# A two-helix minibinder against a phage regulatory CII family protein

A lone histidine stood among the nonpolar side chains of a largely helical surface on the target, a phage regulatory CII family protein. A 65-residue minibinder was modelled against this surface. Every structure and binding effect described here came from computation, not measurement.

Target sequence: MDKLTAAIQEVAEDYGYKRLAAAVGCPYQVLVNQCNPINDRPISLRKFWLMFSITKDMRLLVAFLDEIGAVAVAKGKRDEDASLFDLVVNHQVAAGTVAQVIRQALEDGLITAEEARDIRNAIRAEIDCLTALESELMEMAEPRLAKA

Starting binder sequence: DDDDDDDEAFEEALEAFFEANMEFLELLKDGGPVNPEELLEAFMELQRAFEKIVESFERAEERNQ

This is the structural model for those sequences.
């Protein structure tokens, strides 16, 4: 079972299969079968994005981007040859981490010193990713502006 | 209760960031040509949404001092 299939199943379980099936507009048993890796029936790309839009669970996006093979920079190492696509993936992984640590801290109703440190570290990592992505996007725009 | 209001602001900031992130990704998902200025503007909106998360966190930290 690959990571994308596992993430789909975990998110559907956490959100609730009945609730998700109603929102997606498909029968409950169809959704359960499509999220079950044993049945080996892949969810269509459009249904996947609909599930992501409904649940807003970043685990789906992180697993999807990981599947398409651009995960080497998730450890925080800079790769000067990184493409725009790799920079977007790094940002999505860091963004998902921010959301996860914040939601975990809010579950116990009080942000402890350890949880605050985790949130600050996640925020810093995302800022680094956004900064790198901004630089790349500005370079993409600058050649047109320089020529004009 | 002020604690509940701060938690709702955190959740709203997370949702706004997620929505801006989805809009940014929609420009990229087709893999076709993208206007670099449109992409940069969507990215700047994403950055502003992320700043709200940081602001909400800083307010929550100040209350826990």
């Amino acid at each position: 079972m690959d990571k994308l299939t596992a993430a789909i199943q975990e998110v559907a379980e956490d959100y609730g299969y009945k609730r998700l099936a109603a929102a997606v507009g498909c029968p409950y048993q169809v959704l359960v079968n499509q999220c079950n890796p044993i049945n080996d029936r892949p969810i269509s790309l459009r249904k996947f994005w609909l599930m992501f839009s409904i649940t807003k669970d970043m685990r789906l996006l992180v697993a999807f981007l990981d599947e398409i093979g651009a995960v080497a920079v998730a450890k925080g190492k800079r790769d000067e040859d990184a493409s725009l696509f790799d920079l977007v993936v790094n940002h999505q992984v860091a963004a998902g981490t921010v959301a996860q640590v914040i939601r975990q801290a809010l579950e116990d109703g009080l942000i402890t010193a350890e949880e605050a440190r985790d949130i600050r570290n996640a925020i810093r990592a995302e800022i680094d990713c956004l900064t790198a992505l901004e630089s790349e996007l500005m370079e993409m725009a600058e050649p047109r502006l320089a020529k004009a | 209760d002020d604690d509940d209001d701060d938690d709702e602001a955190f959740e709203e900031a997370l949702e706004a960031f997620f929505e801006a992130n989805m809009e940014f990704l929609e420009l990229l998902k087709d893999g076709g040509p993208v206007n670099p200025e449109e992409l940069l503007e969507a990215f700047m909106e994403l950055q502003r949404a992320f700043e709200k998360i940081v602001e909400s966190f800083e307010r929550a930290e100040e209350r826990n001092q």

At the start, the binder's first helix passed that histidine, H91, and its second ran along the target from R120 to A141. Each variant was made from the best design so far, the current lead, and compared with it. Edits always refer to the binder, and residues numbered above 65 belong to the target.

## 1. E19Q

Binder E19, in the first helix, had no lasting contact with the target. When we introduced E19Q, what we saw was essentially steady predicted binding. The glutamine was equally uninvolved, so the charge here probably mattered little. The starting design remained the current lead.

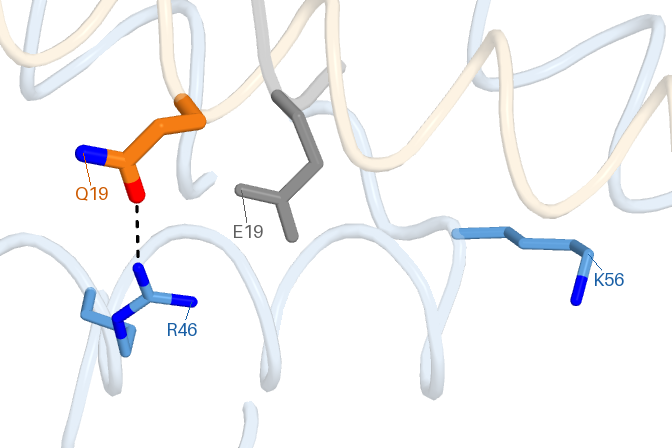
The E19Q edit is shown with target R46 and K56; in all close-ups the old side chain is gray, the new one orange and target residues blue. Throughout, dashed lines are the polar contacts of just the one model drawn; a bond that most other predictions lack is treated as absent in the text.

## 2. M22R, F24L and F43L

Binder M22 rested on target W49 and F52, F24 on L133 and L137, and F43 on L130, L133, E134 and L137. With M22R, F24L and F43L, the binder was predicted to hold the target less firmly. It could not be placed reliably, and the variant was dropped. A charge beside aromatic rings or the shrinking of either phenylalanine might have been responsible.

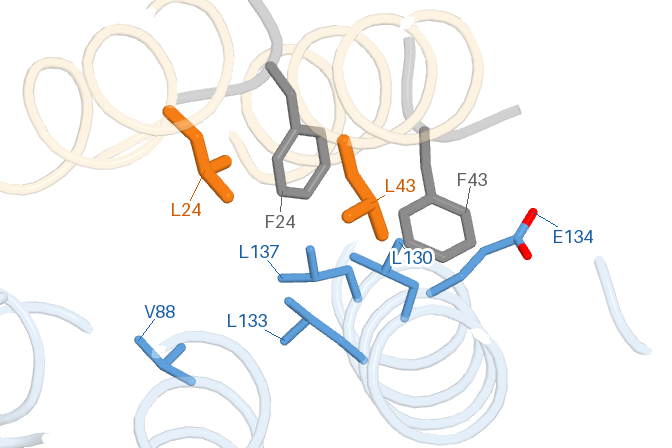
F43L and F24L are shown with target V88, L130, L133, E134 and L137.

## 3. N21Y and L28V

In the first helix, N21 hydrogen-bonded to target H91 and Q92, while L28 touched V88. Introducing N21Y and L28V lowered predicted binding and left the binding mode uncertain. Tyrosine may have been too bulky for the polar site, or valine too short to reach V88. Neither edit was kept.

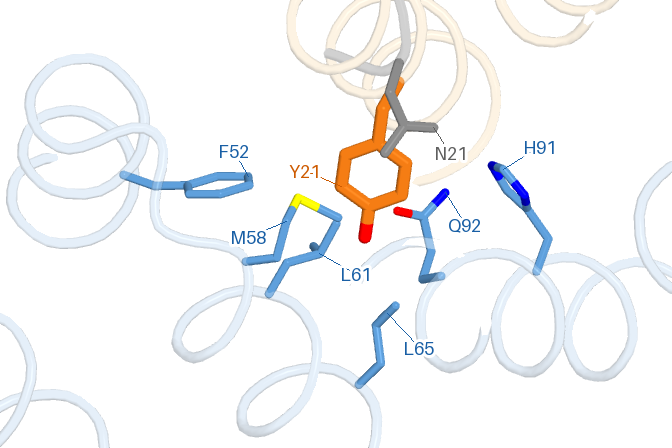
N21Y is shown near target H91 and Q92, with the variant laid onto the earlier design's pose.

## 4. F50Y

Binder F50, in the second helix, sat among target V98, I123, E126, I127 and L130. In a word, the prediction for F50Y was worse. No dependable complex emerged, and the edit was discarded. Tyrosine adds only a hydroxyl, which suggested that this mostly nonpolar pocket lacked either the room or a hydrogen-bonding partner for it.

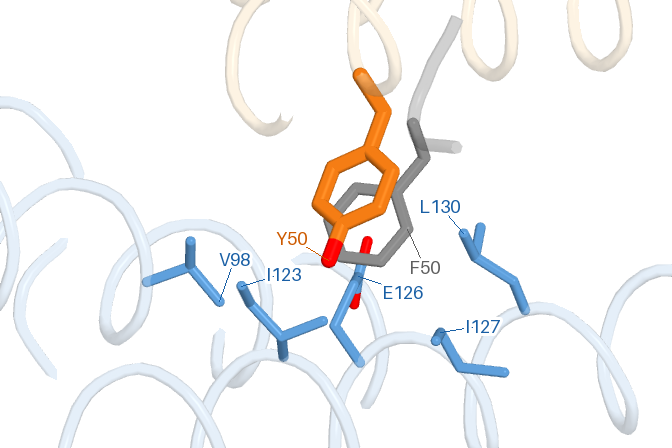
F50Y is shown with target V98, I123, E126, I127 and L130.

## 5. F18E and N21D

Consider F18E and N21D, which replaced a ring lying against target F52 and M58 and the amide bonded to H91 and Q92. Together they helped predicted binding, and the variant became the current lead.

E18 formed a salt bridge with target R103. D21 kept the hydrogen bonds and also rested against H91, although binder F24 lost touch with L133. Carboxylates plausibly suited both the arginine and the histidine, but neither edit could be credited alone.

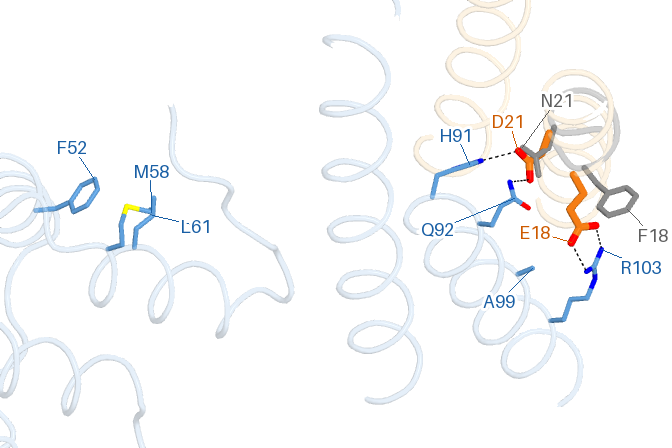
F18E and N21D are shown with target residues including F52, M58, H91, Q92 and R103.

## 6. D21Q, L40V and F43K

Binder D21 engaged H91 and Q92, L40 touched M138 and A141, and F43 covered L130, L133, E134 and L137. When D21Q, L40V and F43K were introduced, predicted binding was far looser. The model settled on no trustworthy arrangement, and the variant was rejected. Burying lysine among leucines was a likely cost, though the longer residue at 21 and the shorter one at 40 could have contributed.

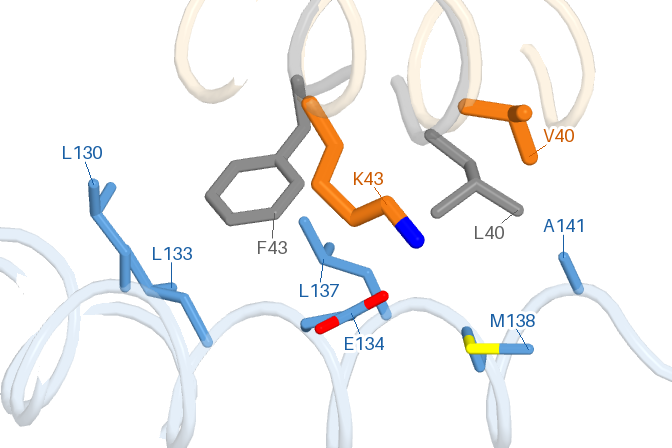
F43K and L40V are shown with target L130, L133, E134, L137, M138 and A141, with the variant laid onto the earlier design's pose.

## 7. F17R and L25V

Along the first helix, F17 lay over target A95 and L25 against Q92. With F17R and L25V, the binder was expected to hold the target much less firmly. Its position became uncertain, and both edits were abandoned. Arginine may have been a poor cover for a small nonpolar patch, while valine offers less reach than leucine and favors helices less.

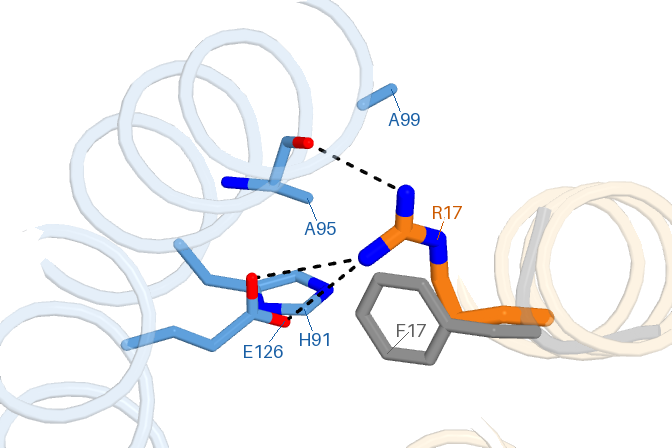
F17R is shown with target H91, A95, A99 and E126.

## 8. F43L

Binder F43 occupied the stretch formed by target L130, L133, E134 and L137. Introducing F43L alone raised predicted binding by a large margin and gave a new current lead.

Leucine touched only L133 and E134, but the first helix shifted its contacts: F17 reached E126, L28 reached F85, and F24 traded L137 for L133. A smaller nonpolar side chain may have let both helices seat better. In hindsight, variant 2 had probably suffered from its other edits, although its background also differed.

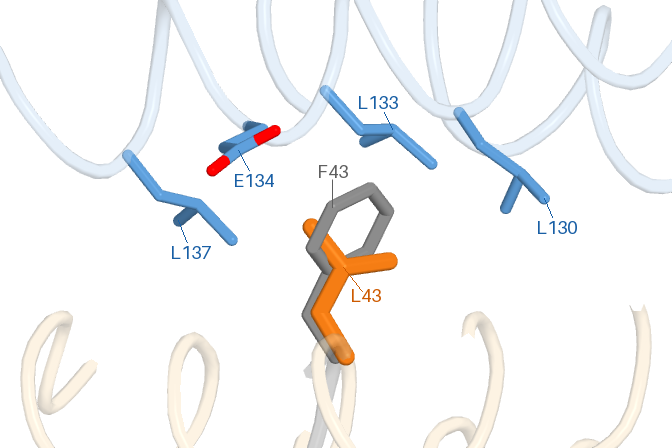
F43L is shown with target L130, L133, E134 and L137.

## 9. P33A and Q47M

P33, in the binder's loop, had no regular target partner, whereas Q47 touched L130 and hydrogen-bonded to E134. The computed verdict on P33A with Q47M was worse, and the pair was set aside.

A33 stayed clear of the target. M47 touched L130 and E134 without the hydrogen bond, and binder L28 and L40 lost F85 and E134, respectively. The missing bond was a plausible cause, as was a loop loosened by removing proline.

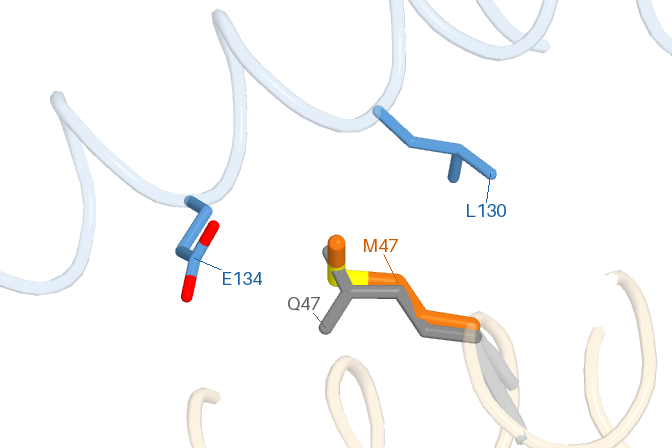
Q47M is shown with target L130 and E134, with the old binder laid onto the new pose.

## 10. D3E and F57Y

Take D3E and F57Y: binder D3 had no steady partner, and F57 nestled against A116, I119, R120 and I123. The pair barely changed predicted binding and was not kept.

E3 reached G109, and Y57 lay against I102, I111 and I119, while binder L14 lost I102 and R103. The interface seemed to accommodate the hydroxyl by exchanging one set of contacts for another.

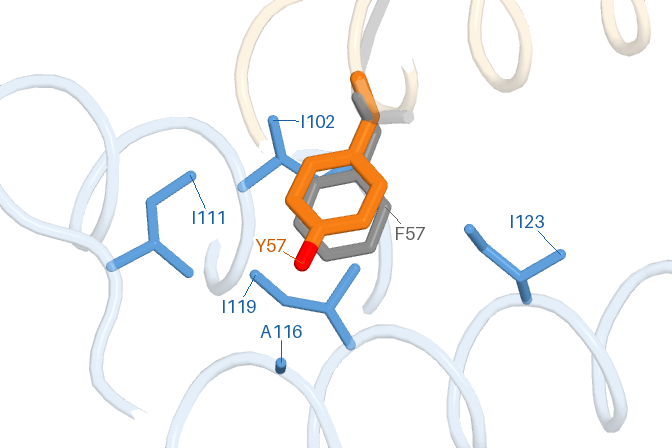
F57Y is shown with target I102, I111, A116, I119 and I123, with the old binder laid onto the new pose.

## 11. D6A, L28Y and E61L

Binder D6 made no persistent contact, L28 touched F85 and V88, and E61 formed a salt bridge with R120. When we introduced D6A, L28Y and E61L, modelled binding held about steady, so the current lead stood.

A6 remained free, Y28 added L84 to its partners, and L61 only grazed I111, A116 and R120. The broader ring may have offset the lost bridge, or both effects may have been small.

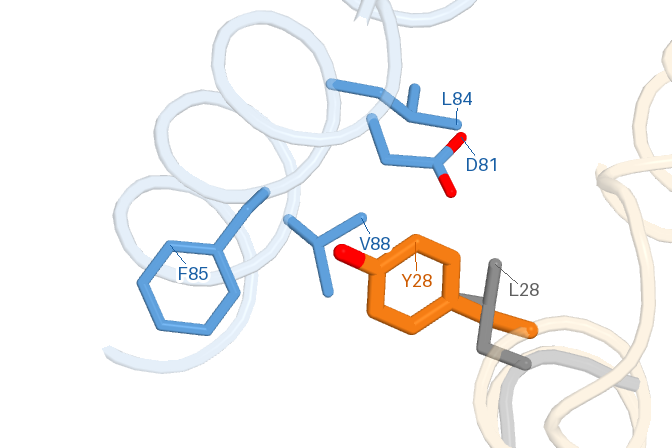
L28Y is shown with target D81, L84, F85 and V88.

## 12. N64Q

Near the binder's C terminus, N64 hydrogen-bonded to the backbone of target I111. With N64Q, the binder was predicted to hold the target about as firmly, and the current lead was unchanged. The longer amide kept the bond and leaned on L110 and I111, while binder L28 lost F85. Either amide apparently served this loop.

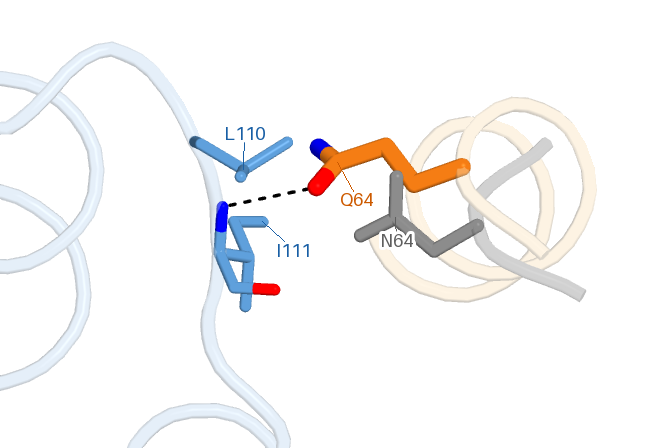
N64Q is shown with target L110 and I111.

## 13. E11Y, E37D and Q47Y

Binder E11 formed a salt bridge with R103, E37 brushed A141, and Q47 touched L130 while bonding to E134. Introducing E11Y, E37D and Q47Y lowered computed binding, and none was retained.

Y11 lay against L106, D37 still skimmed A141, and Y47 kept L130 but hydrogen-bonded to T131. The new contacts may not have repaid the lost links to R103 and E134.

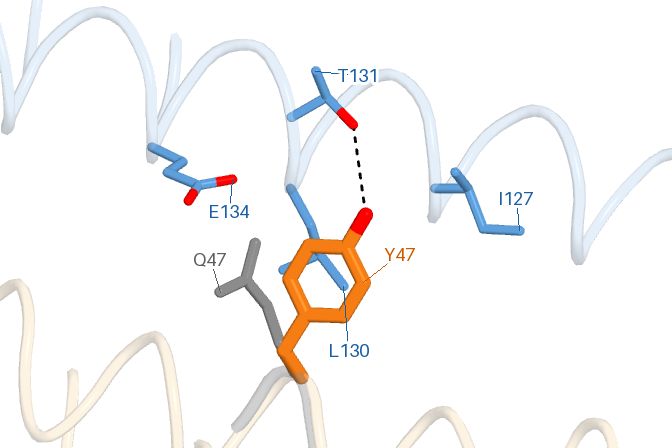
Q47Y is shown with target I127, L130, T131 and E134.

## 14. M44R

Binder M44, in the second helix, had no consistent target contact. In a word, M44R was predicted to be neutral, and it was not adopted. Arginine formed a salt bridge with E134, while binder L43 gained L137 and L28 lost F85. Surface ion pairs often yield little because both partners must shed water, which may have applied here.

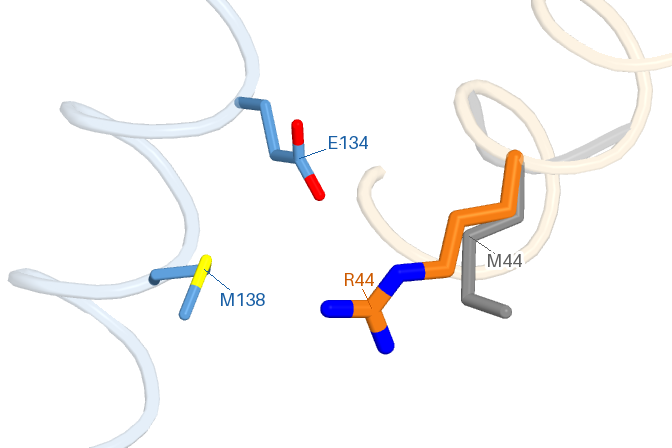
M44R is shown with target E134 and M138, with the old binder laid onto the new pose.

## 15. E11T

Consider E11T, which replaced a glutamate paired with target R103. It left predicted binding much the same, and the current lead stayed. Threonine gave up the bridge and only brushed L106. That bridge thus looked dispensable, perhaps because binder E18 could still serve R103, so its loss seemed an unlikely sole explanation for variant 13.

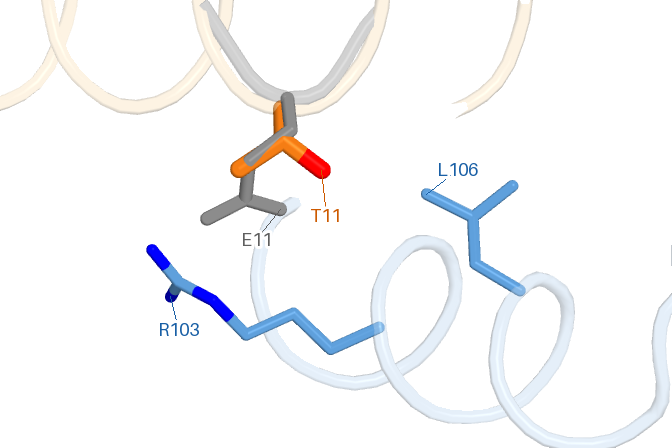
E11T is shown with target R103 and L106.

## 16. E18W

Binder E18 supplied the other salt bridge to R103. When E18W was introduced, predicted binding was roughly steady, and the edit was not carried forward.

Tryptophan rested on A95. Elsewhere, binder V34 gained M140 and L46 gained H91, while L14 lost I102 and R103 and F17 lost E126. These exchanges may have balanced, and they cautioned against crediting the E18 bridge alone for variant 5.

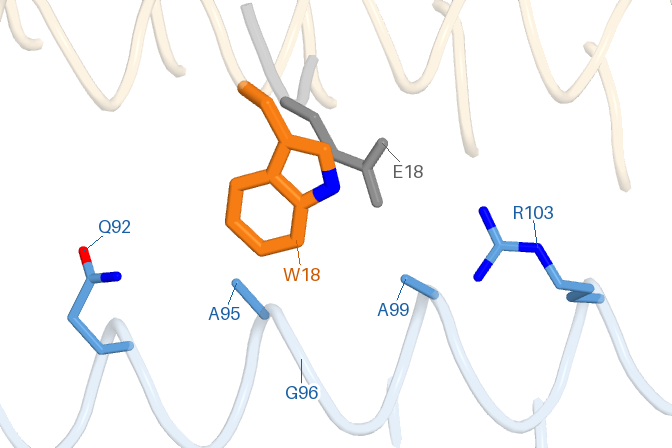
E18W is shown with target Q92, A95, G96, A99 and R103.

## 17. E11D, F24E and F57M

Binder E11 paired with R103, F24 touched L133, and F57 covered A116, I119, R120 and I123. With E11D, F24E and F57M, the binder was predicted to hold the target far less firmly. No credible complex was obtained, and the variant was discarded. Since position 11 had tolerated threonine, the likelier causes were a charge facing L133 or the loss of the ring at 57.

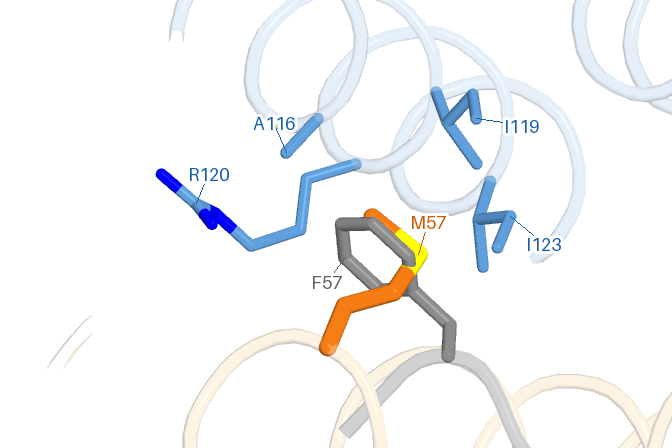
F57M is shown with target A116, I119, R120 and I123.

## 18. F24L, L46V and Q47M

Binder F24 rested on L133, L46 and Q47 both touched L130, and Q47 also bonded to E134. Introducing F24L, L46V and Q47M reduced expected binding, so the current lead remained.

L24 lost steady contact, V46 merely grazed H91 and L130, and M47 touched L130 and E134 without a hydrogen bond. The shortened side chains probably left gaps, and the missing bond echoed variants 9 and 13.

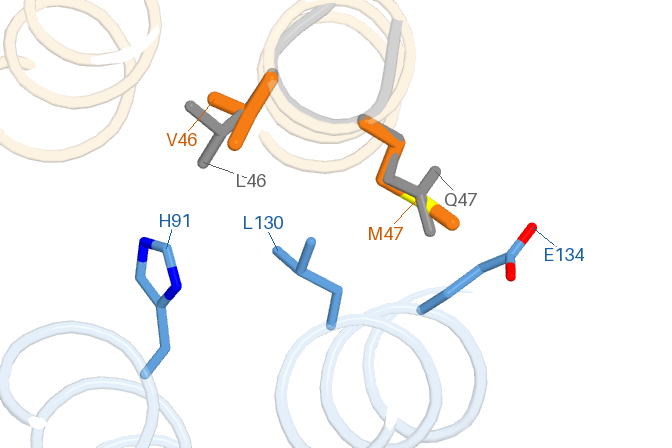
Q47M and L46V are shown with target H91, L130 and E134, with the old binder laid onto the new pose.

## 19. F10L, L28Y and N64Q

Binder F10 lay against I102 and L106, L28 against F85 and V88, and N64 bonded to the I111 backbone. The computed verdict on F10L, L28Y and N64Q was better, and this variant became the current lead.

L10 kept the same partners, Y28 added L84, and Q64 retained its bond while touching L110 and I111. Binder L43 also gained L137, and F57 gained I111. L28Y and N64Q had each appeared in a neutral variant, but F10L was never tried alone, so the gain may have depended on the combination.

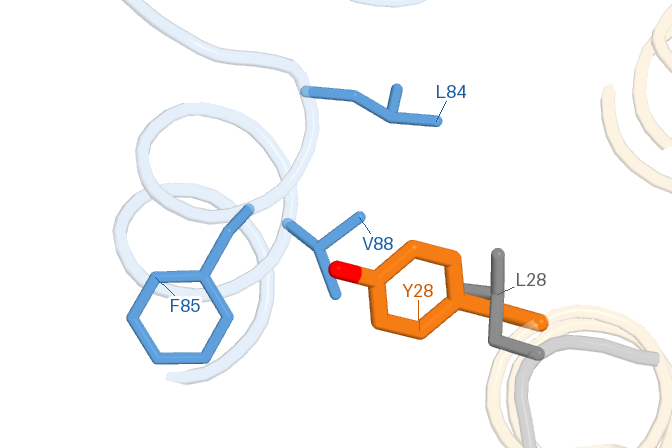
L28Y is shown with target L84, F85 and V88.

## What this target wants from a binder

Variant 19 was the best design overall, carrying F10L, F18E, N21D, L28Y, F43L and N64Q. Its interface was modelled with confidence, and its predicted binding far exceeded that of the start.

Final binder sequence: DDDDDDDEALEEALEAFEEADMEFLELYKDGGPVNPEELLEALMELQRAFEKIVESFERAEERQQ

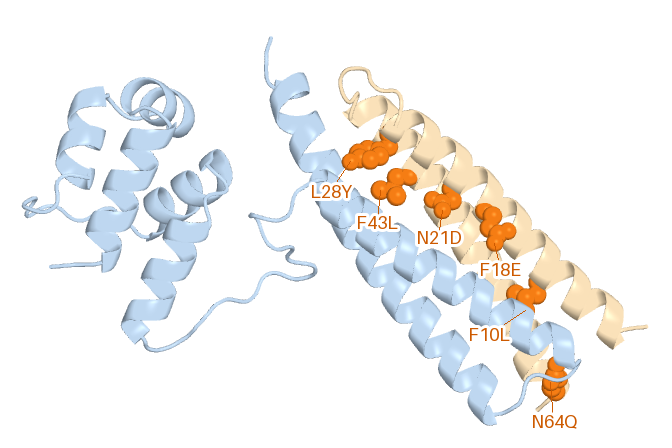
The final complex is shown with the target pale blue, the binder pale orange and side chains that differ from the start as orange spheres.

The predictions favored a nonpolar core with carefully sized side chains. The clearest preferences were leucine over phenylalanine at binder position 43, against target L133, E134 and L137, and phenylalanine over tyrosine at 50, in the pocket between V98 and I127. Evidence from combined edits supported rings at 17, 24 and 57, facing A95, L133 and I119, respectively. It also supported leucines at 10, 25, 40 and 46, with room for tyrosine at 28 beside L84, F85 and V88.

Among polar contacts, the predictions favored aspartate at 21 beside H91 and glutamine at 47 bonded to E134, although neither was tested alone. Either amide at 64 could bond to the I111 backbone. Salt bridges to R103 and R120 appeared individually replaceable, and an added one to E134 brought no clear gain.

The predictions argued against a hydroxyl in the pocket at 50 and, less directly, against charges at 17, 24 or 43, valine in place of interface leucines, and longer side chains at 21.